The target is a dual specificity protein phosphatase family protein from Cognatishimia.

Target sequence: MSLIKRIQAWDSRKRTEANRALVADFSVDAAERYVTWYDHGFFRRYWSNLHQIAPGVYRSNYPNGRRFPNLAELGIKTILNLRGGAGSVPYLLEEHYCRDYGITMHTLNLNARYAPDPKELLALLDLFDSVEKPFLMHCKSGADRAGLASALYLIHSEGMSVAEAQAMLSFKYLHVNDRKTGIMGHTLRAYGRAQAQTGVSLRDWLLHAYDQEAEQASFDAERRN

Starting minibinder sequence: MSFEDASKILRKYFSKEQFEILIKLYEKGDYEEMLIKMKEFSDADDDEDLDDFVRELFMFIIN

In silico complex, binder last:
């Protein structure tokens, strides 16, 4: 086991215990300490991965409490939480600040390391069609799930080509095409092939053609070496 | 951050051989390859929490 794995295993156990206690007896001050030390919030003091991708549309990492005055200044009306984890400490803390700032919060439970669930992606498209702008979409790092969601927004809502939208899954946003998170770009390219063949819309492709397990198997086959 | 501070952090988390590769990439400014190698050396592929930590550590080092 690498040195970094041993350090993380020790932290993981303490994190689980602290999370359980705070869910049972929530406190904003204790939740902020939890996020700082157990959910990598200390590092997010120094970078936000915040970018505007279209008029009134933003992407970022998980917004801690210090980010909310800036979000208010940008006029953010809606947050799309792609990280999920309803009932967890980071989630409860985000809910608290959204209530304080009058920001509407929607939650999807996307996985950065597996082919996306089509029900979640269809719900995402529905949100793109309905939510009040300006809106922010985020995950934990702002790189992978936020990258896929940003690409889908640009395709679905702005009519951008799949080839151009691929830029949302790039090192500019800290996305790297590794053995796990590479599934994000792989899924986007699968839609690109379908669109090129038949002109199918993203919504219809997700409803009628996309097969999550087959997409994962296709990605796994490409990585077999 | 300074070369000295980056060196201290990288030595804490990586073997001597891994450190030598990473510090050279850091000095060259080849940050994309540096992140790729950090994830490889950490075996982060199968551990989402470790992968997230590695990425956050990377951002801390290069800023």
């Amino acid at each position: 086991m690498s040195l970094i794995k041993r350090i993380q295993a020790w932290d993981s156990r303490k994190r689980t215990e602290a999370n359980r206690a705070l869910v049972a007896d929530f406190s904003v001050d204790a939740a902020e300490r939890y996020v700082t030390w157990y959910d990598h919030g200390f590092f997010r003091r120094y970078w936000s991965n915040l970018h505007q991708i279209a008029p009134g549309v933003y992407r970022s990492n998980y917004p801690n409490g210090r980010r909310f005055p800036n979000l208010a200044e940008l006029g953010i009306k809606t947050i799309l939480n792609l990280r999920g984890g309803a009932g967890s400490v980071p989630y409860l803390l985000e809910e608290h600040y959204c209530r304080d700032y009058g920001i509407t919060m929607h939650t999807l439970n996307l996985n950065a390391r597996y082919a996306p669930d089509p029900k979640e992606l269809l719900a995402l498209l529905d949100l793109f069609d309905s939510v009040e702008k300006p809106f922010l979409m985020h995950c934990k790092s702002g790189a992978d799930r936020a990258g896929l969601a940003s690409a889908l927004y640009l395709i679905h809502s702005e009519g951008m080509s799949v080839a151009e939208a691929q830029a949302m899954l790039s090192f500019k946003y800290l996305h790297v095409n590794d053995r796990k998170t590479g599934i994000m770009g792989h899924t986007l390219r699968a839609y690109g092939r379908a669109q090129a063949q038949t002109g199918v819309s993203l919504r219809d492709w997700l409803l009628h053609a996309y097969d999550q397990e087959a997409e994962q198997a296709s990605f796994d086959a490409e990585r077999r070496n | 951050m300074s070369f000295e501070d980056a060196s201290k952090i990288l030595r804490k988390y990586f073997s001597k051989e891994q450190f030598e590769i990473l510090i050279k990439l850091y000095e060259k400014g080849d940050y994309e390859e540096m992140l790729i190698k950090m994830k490889e050396f950490s075996d982060a592929d199968d551990d989402e929490d470790l992968d997230d930590f590695v990425r956050e550590l990377f951002m801390f080092i290069i800023n």

All structures and binding outcomes described here come from computational prediction, and none was measured in the laboratory.

The first variant combined Y13L and N63L. Y13, in the binder's first helix, lay against the target's I4 and I7, while N63, at the chain's end, made no lasting contact. Predicted binding was essentially unchanged, and the starting design remained the parent. L13 touched the target's L3 and I4, and L63 stayed off the interface. One hydrophobic contact had apparently been traded for a similar one.

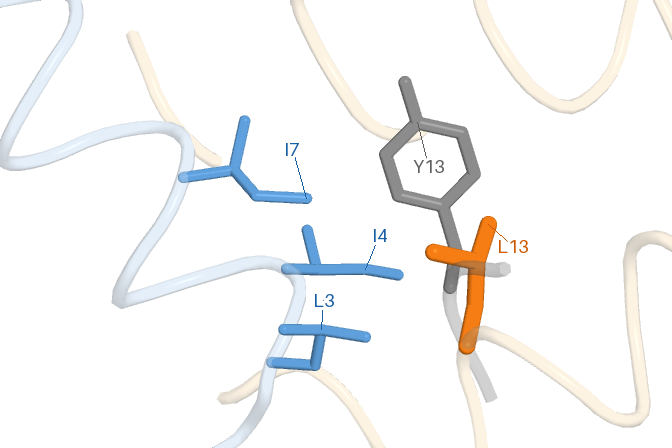
Y13L beside the target's L3, I4 and I7, with the old side chain gray, the new one orange and target residues blue. Dashes in these pictures mark polar contacts in a single prediction; only those that persist from model to model count as bonds in the text.

D45E lengthened an acidic residue in the loop between the binder's third and fourth helices. D45 formed a backbone hydrogen bond to the target's R113 and a salt bridge with R179, but also sat near the like-charged D178. The variant was a better predicted binder and became the parent. E45 kept both favorable interactions and, in this model, lay clear of D178. The extra methylene may have given the carboxylate more freedom to find a good position.

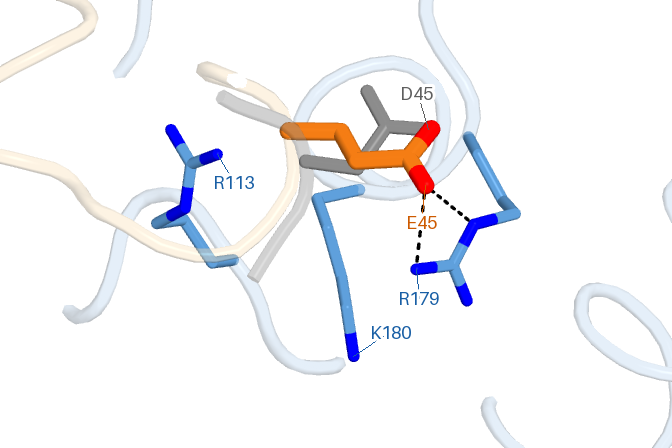
D45E with the target's R113, R179 and K180.

E48Y and E56D were made together in the binder's fourth helix. E48 touched the target's R113 and paired with R145, while E56 rested on F43 and W47 and paired with R44. This gave a poorer predicted binder, and the pair was dropped. Y48 contacted the target's A112, R113 and R145, with a hydrogen bond to R145 replacing the salt bridge. D56 kept its bridge to R44 but no longer reached W47. Either loss could have been responsible.

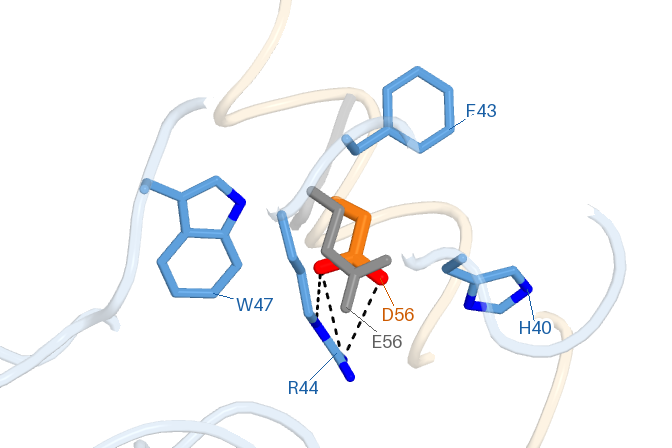
E56D with the target's H40, F43, R44 and W47.

F60I altered a residue late in the fourth helix that leaned on the target's F43. The variant was neither a better nor a poorer predicted binder, so the parent stayed. I60 still met F43, suggesting that a branched aliphatic side chain could stand in for the ring.

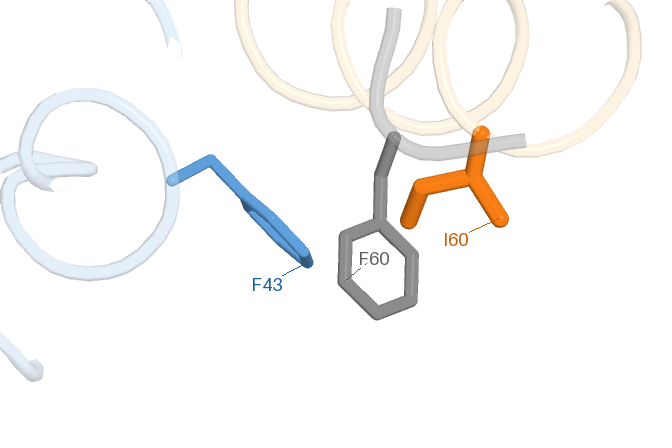
F60I next to the target's F43.

F14R placed a charge in the loop after the binder's first helix, where F14 had no consistent contact with the target. The result was a far poorer predicted binder and was discarded. The variant could not be placed on the target with any confidence. Interface contacts do not explain this, although the phenylalanine may have been supporting the binder's own fold.

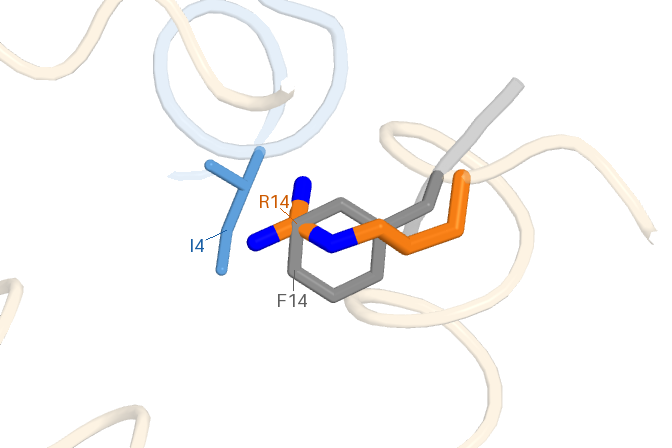
F14R near the target's I4, with the variant laid onto the earlier design's pose.

E56D was then made alone, shortening the glutamate that touched the target's F43, W47 and R44. Predicted binding stayed level with the parent, which was retained. D56 again held on to F43 and the R44 salt bridge while losing W47. Since that was tolerated, E48Y was the likelier cause of the earlier pair's decline, perhaps because it removed an acid from beside the target's arginines.

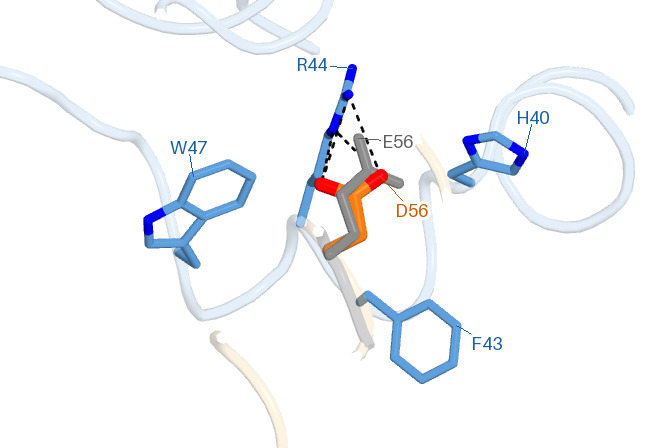
E56D on its own, with the target's H40, F43, R44 and W47.

M59E changed a fourth-helix methionine that lay against the target's W47 and L174. A poorer predicted binder resulted, and the mutation was not kept. E59 touched both residues and even added a hydrogen bond to W47. That bond probably did not repay the cost of stripping water from a carboxylate in such nonpolar surroundings.

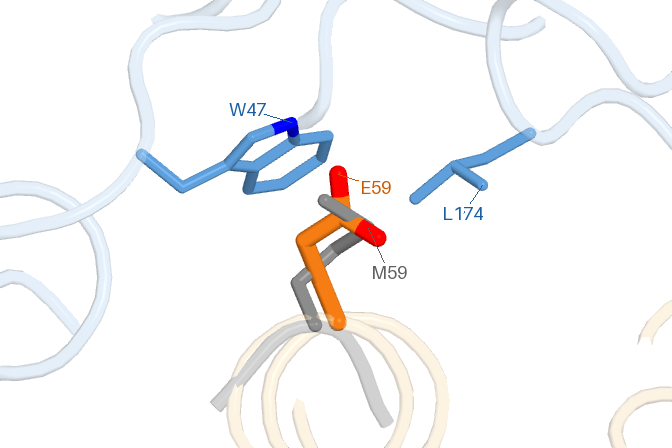
M59E with the target's W47 and L174.

The next variant paired F41S, in the third helix, with A44E, in the following loop. F41 only grazed the target's S2, and A44 made a backbone hydrogen bond to R113. It was a comparable predicted binder, so neither mutation was carried forward. The binder shifted on the target, leaving S41 brushing I4 and E44 paired with K5, while the binder's E45 lost its bridge to R179. Gains and losses seem to have balanced.

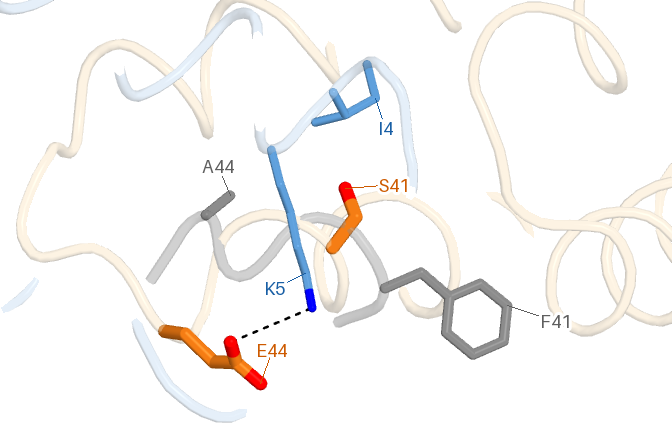
A44E and F41S with the target's I4 and K5, the old binder laid onto the new pose.

E56L removed the charge from the fourth-helix residue that touched the target's F43 and W47 and formed a salt bridge with R44. This made a better predicted binder, which took over as the parent. L56 nestled against the target's H40, F43, R44 and W47, and the binder's D52 gained a hydrogen bond to H40. Glutamate and aspartate had performed alike here, so the largely aromatic patch probably valued a nonpolar partner above a salt bridge from this position.

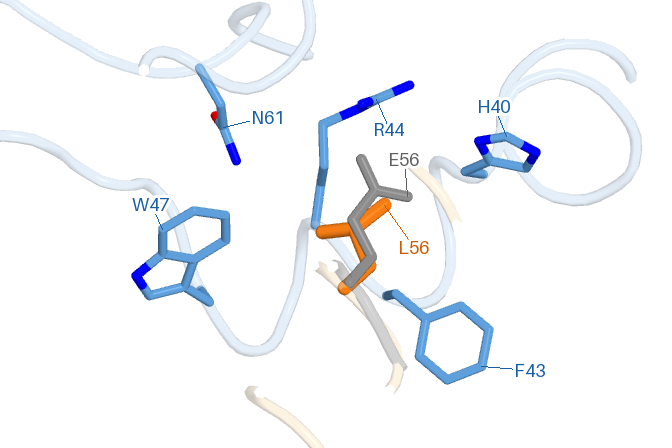
E56L among the target's H40, F43, R44, W47 and N61.

F53Y and F60L changed two phenylalanines of the fourth helix. F53 sat against the target's I4, H40 and F43, and F60 now touched F43 and Y46. The variant was a poorer predicted binder and was set aside. Y53 kept the same neighbors, whereas L60 had no lasting contact with the target. Either the hydroxyl in a nonpolar site or the lost packing could have mattered. Isoleucine, tolerated earlier at position 60, had stayed in touch with F43.

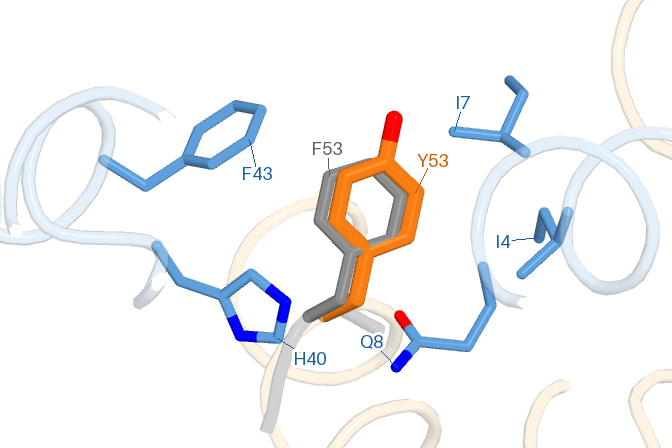
F53Y with the target's I4, I7, Q8, H40 and F43.

L35N put a polar amide in the third helix, where leucine had contacted the target's F171, L174 and V176. It produced a far poorer predicted binder, and the parent stood. No reliable arrangement of the complex emerged. Asparagine is ill suited to a hydrophobic cluster and is also a weak helix former, so both the interface and the helix may have suffered.

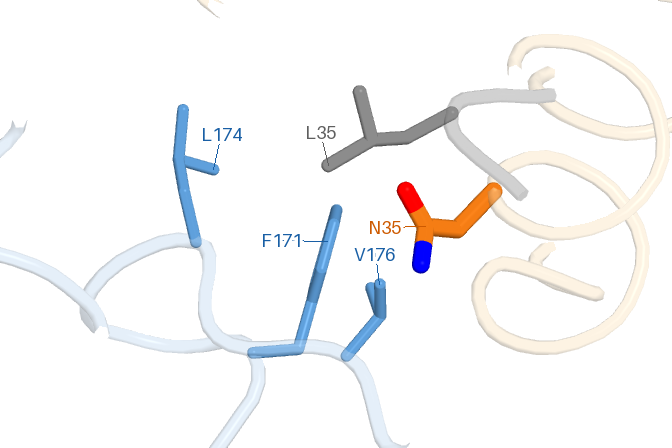
L35N with the target's F171, L174 and V176, the variant laid onto the earlier design's pose.

D52E extended a fourth-helix aspartate that hydrogen bonded to the target's H40, paired with R44 and touched K140. Compared with the parent, this was a poorer predicted binder and was not adopted. E52 kept the R44 bridge and contacted K140 and S141, but the bond to H40 was gone. The longer side chain probably could not serve H40 and R44 at once.

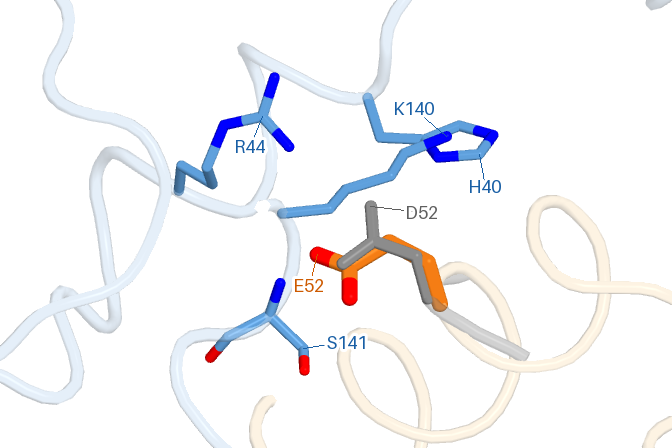
D52E with the target's H40, R44, K140 and S141.

D52S replaced the same aspartate, with its links to the target's H40, R44 and K140, by a small neutral residue. This too was a poorer predicted binder, leaving the parent in place. S52 retained only the contact with K140. Both substitutions had lost the H40 hydrogen bond, which suggests that the site needed aspartate's particular combination of charge and reach.

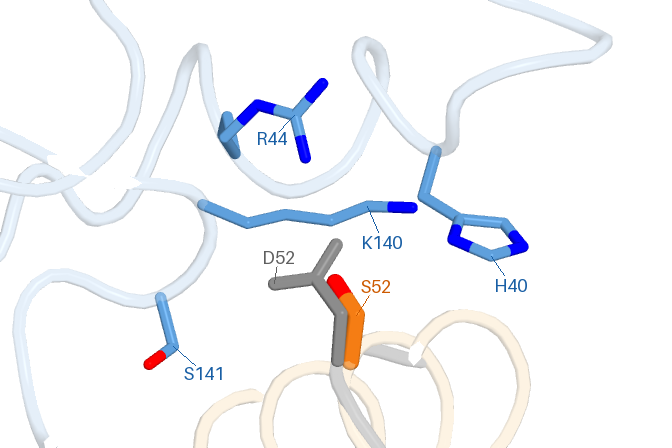
D52S with the target's H40, R44, K140 and S141.

E45W brought a bulky aromatic into the loop before the fourth helix. In this parent, E45 made a backbone hydrogen bond to the target's R113 and a salt bridge with R179, and lay close to D178 after all. The variant was a far poorer predicted binder and was abandoned. The binder moved, W45 settled against the target's I4, and the binder's D46 lost its bridges to R179 and K180. The indole appears to have dislodged the acidic loop from its basic partners.

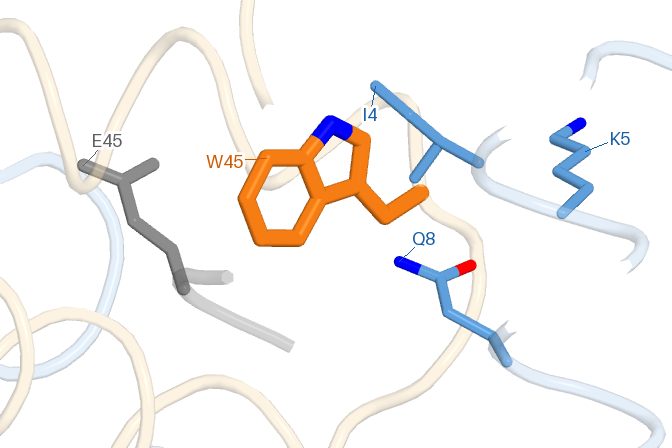
E45W with the target's I4, K5 and Q8, the old binder laid onto the new pose.

F53S and M59V shrank two fourth-helix residues. F53 had contacted the target's I4, H40 and F43, and M59 its W47 and L174. Together they gave a poorer predicted binder, and neither was kept. S53 hydrogen bonded to the target's Q8 and H40, while V59 reached only W47. The new polar bonds apparently did not make up for the lost hydrophobic packing, though the blame cannot be divided between the mutations.

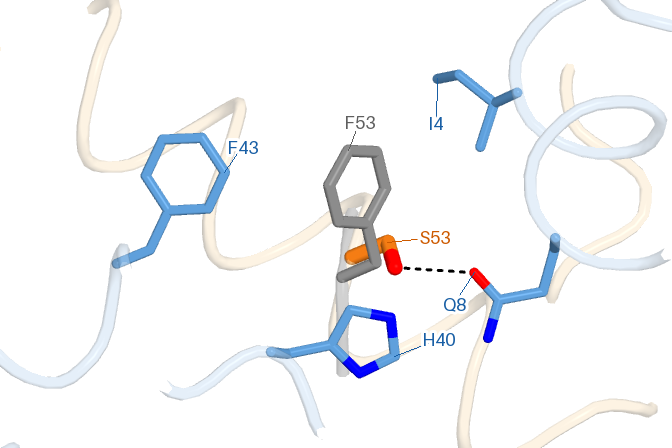
F53S with the target's I4, Q8, H40 and F43.

E32K, in the third helix, was combined with R55K, in the fourth. E32 touched the target's F171. R55 contacted S141 and L174, hydrogen bonded to the L174 backbone and paired with D144, but lay near the like-charged R113. The variant was a better predicted binder and became the parent. K32 still touched F171. K55 kept the D144 bridge and lay against W47 and L174, without the backbone bond but away from R113. Reduced repulsion may have helped, but neither mutation was tested alone.

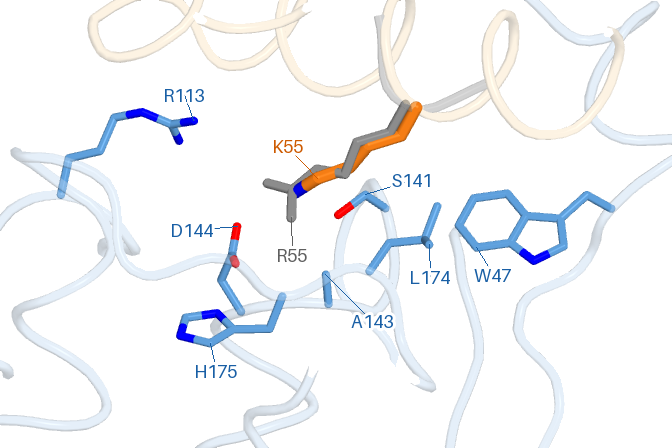
R55K with the target's W47, R113, S141, A143, D144, L174 and H175.

Y31Q and S42A both fell in the third helix. Y31 made only glancing contact with the target's F171, and S42 formed a backbone hydrogen bond to S2. The variant was an equivalent predicted binder, so the parent was kept. Q31 rested on F171, and A42 preserved the bond to S2, which evidently did not need the serine hydroxyl.

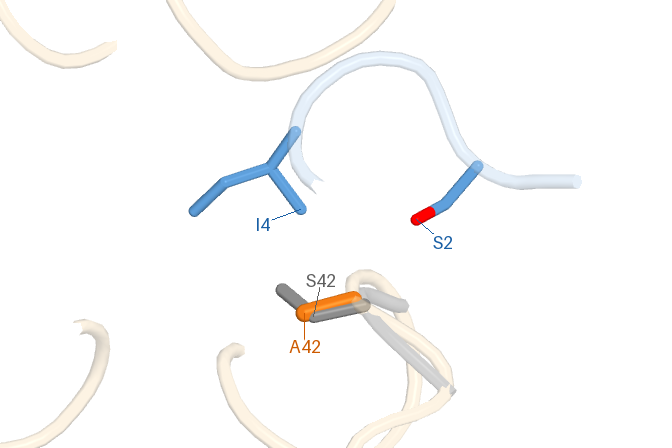
S42A with the target's S2 and I4.

The best design overall carried E32K, D45E, R55K and E56L. It was a far better predicted binder than the starting design, with a confidently modelled interface.

Final sequence: MSFEDASKILRKYFSKEQFEILIKLYEKGDYKEMLIKMKEFSDAEDDEDLDDFVKLLFMFIIN

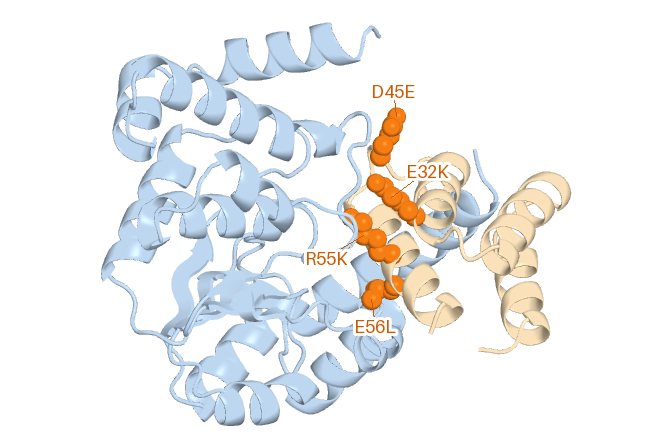
The final complex, with the target pale blue, the binder pale orange and the side chains that differ from the start as orange spheres.

Against this target, the predictions favored a binder whose fourth helix, supported by the third, covered the hydrophobic patches with sizeable nonpolar side chains. The binder's L35 faced the target's F171 and L174, F53 met I4, H40 and F43, L56 lay against F43 and W47, and M59 spanned W47 and L174. Position 60 accepted phenylalanine or isoleucine against F43.

Around these patches, the predictions favored matched charges: glutamate at binder position 45 for the target's R179, probably an acid at 48 for R145, and specifically aspartate at 52 for R44 and H40. Lysine at 55, introduced together with lysine at 32, paired with the target's D144. Binder positions 13, 31, 41, 42, 44 and 63 tolerated the paired substitutions tried.

The predictions disfavored polar or charged residues at binder positions 35 and 59, shrinking 53 and 59 together, tryptophan in the acidic loop, and arginine in place of F14, even though that residue made no steady contact with the target.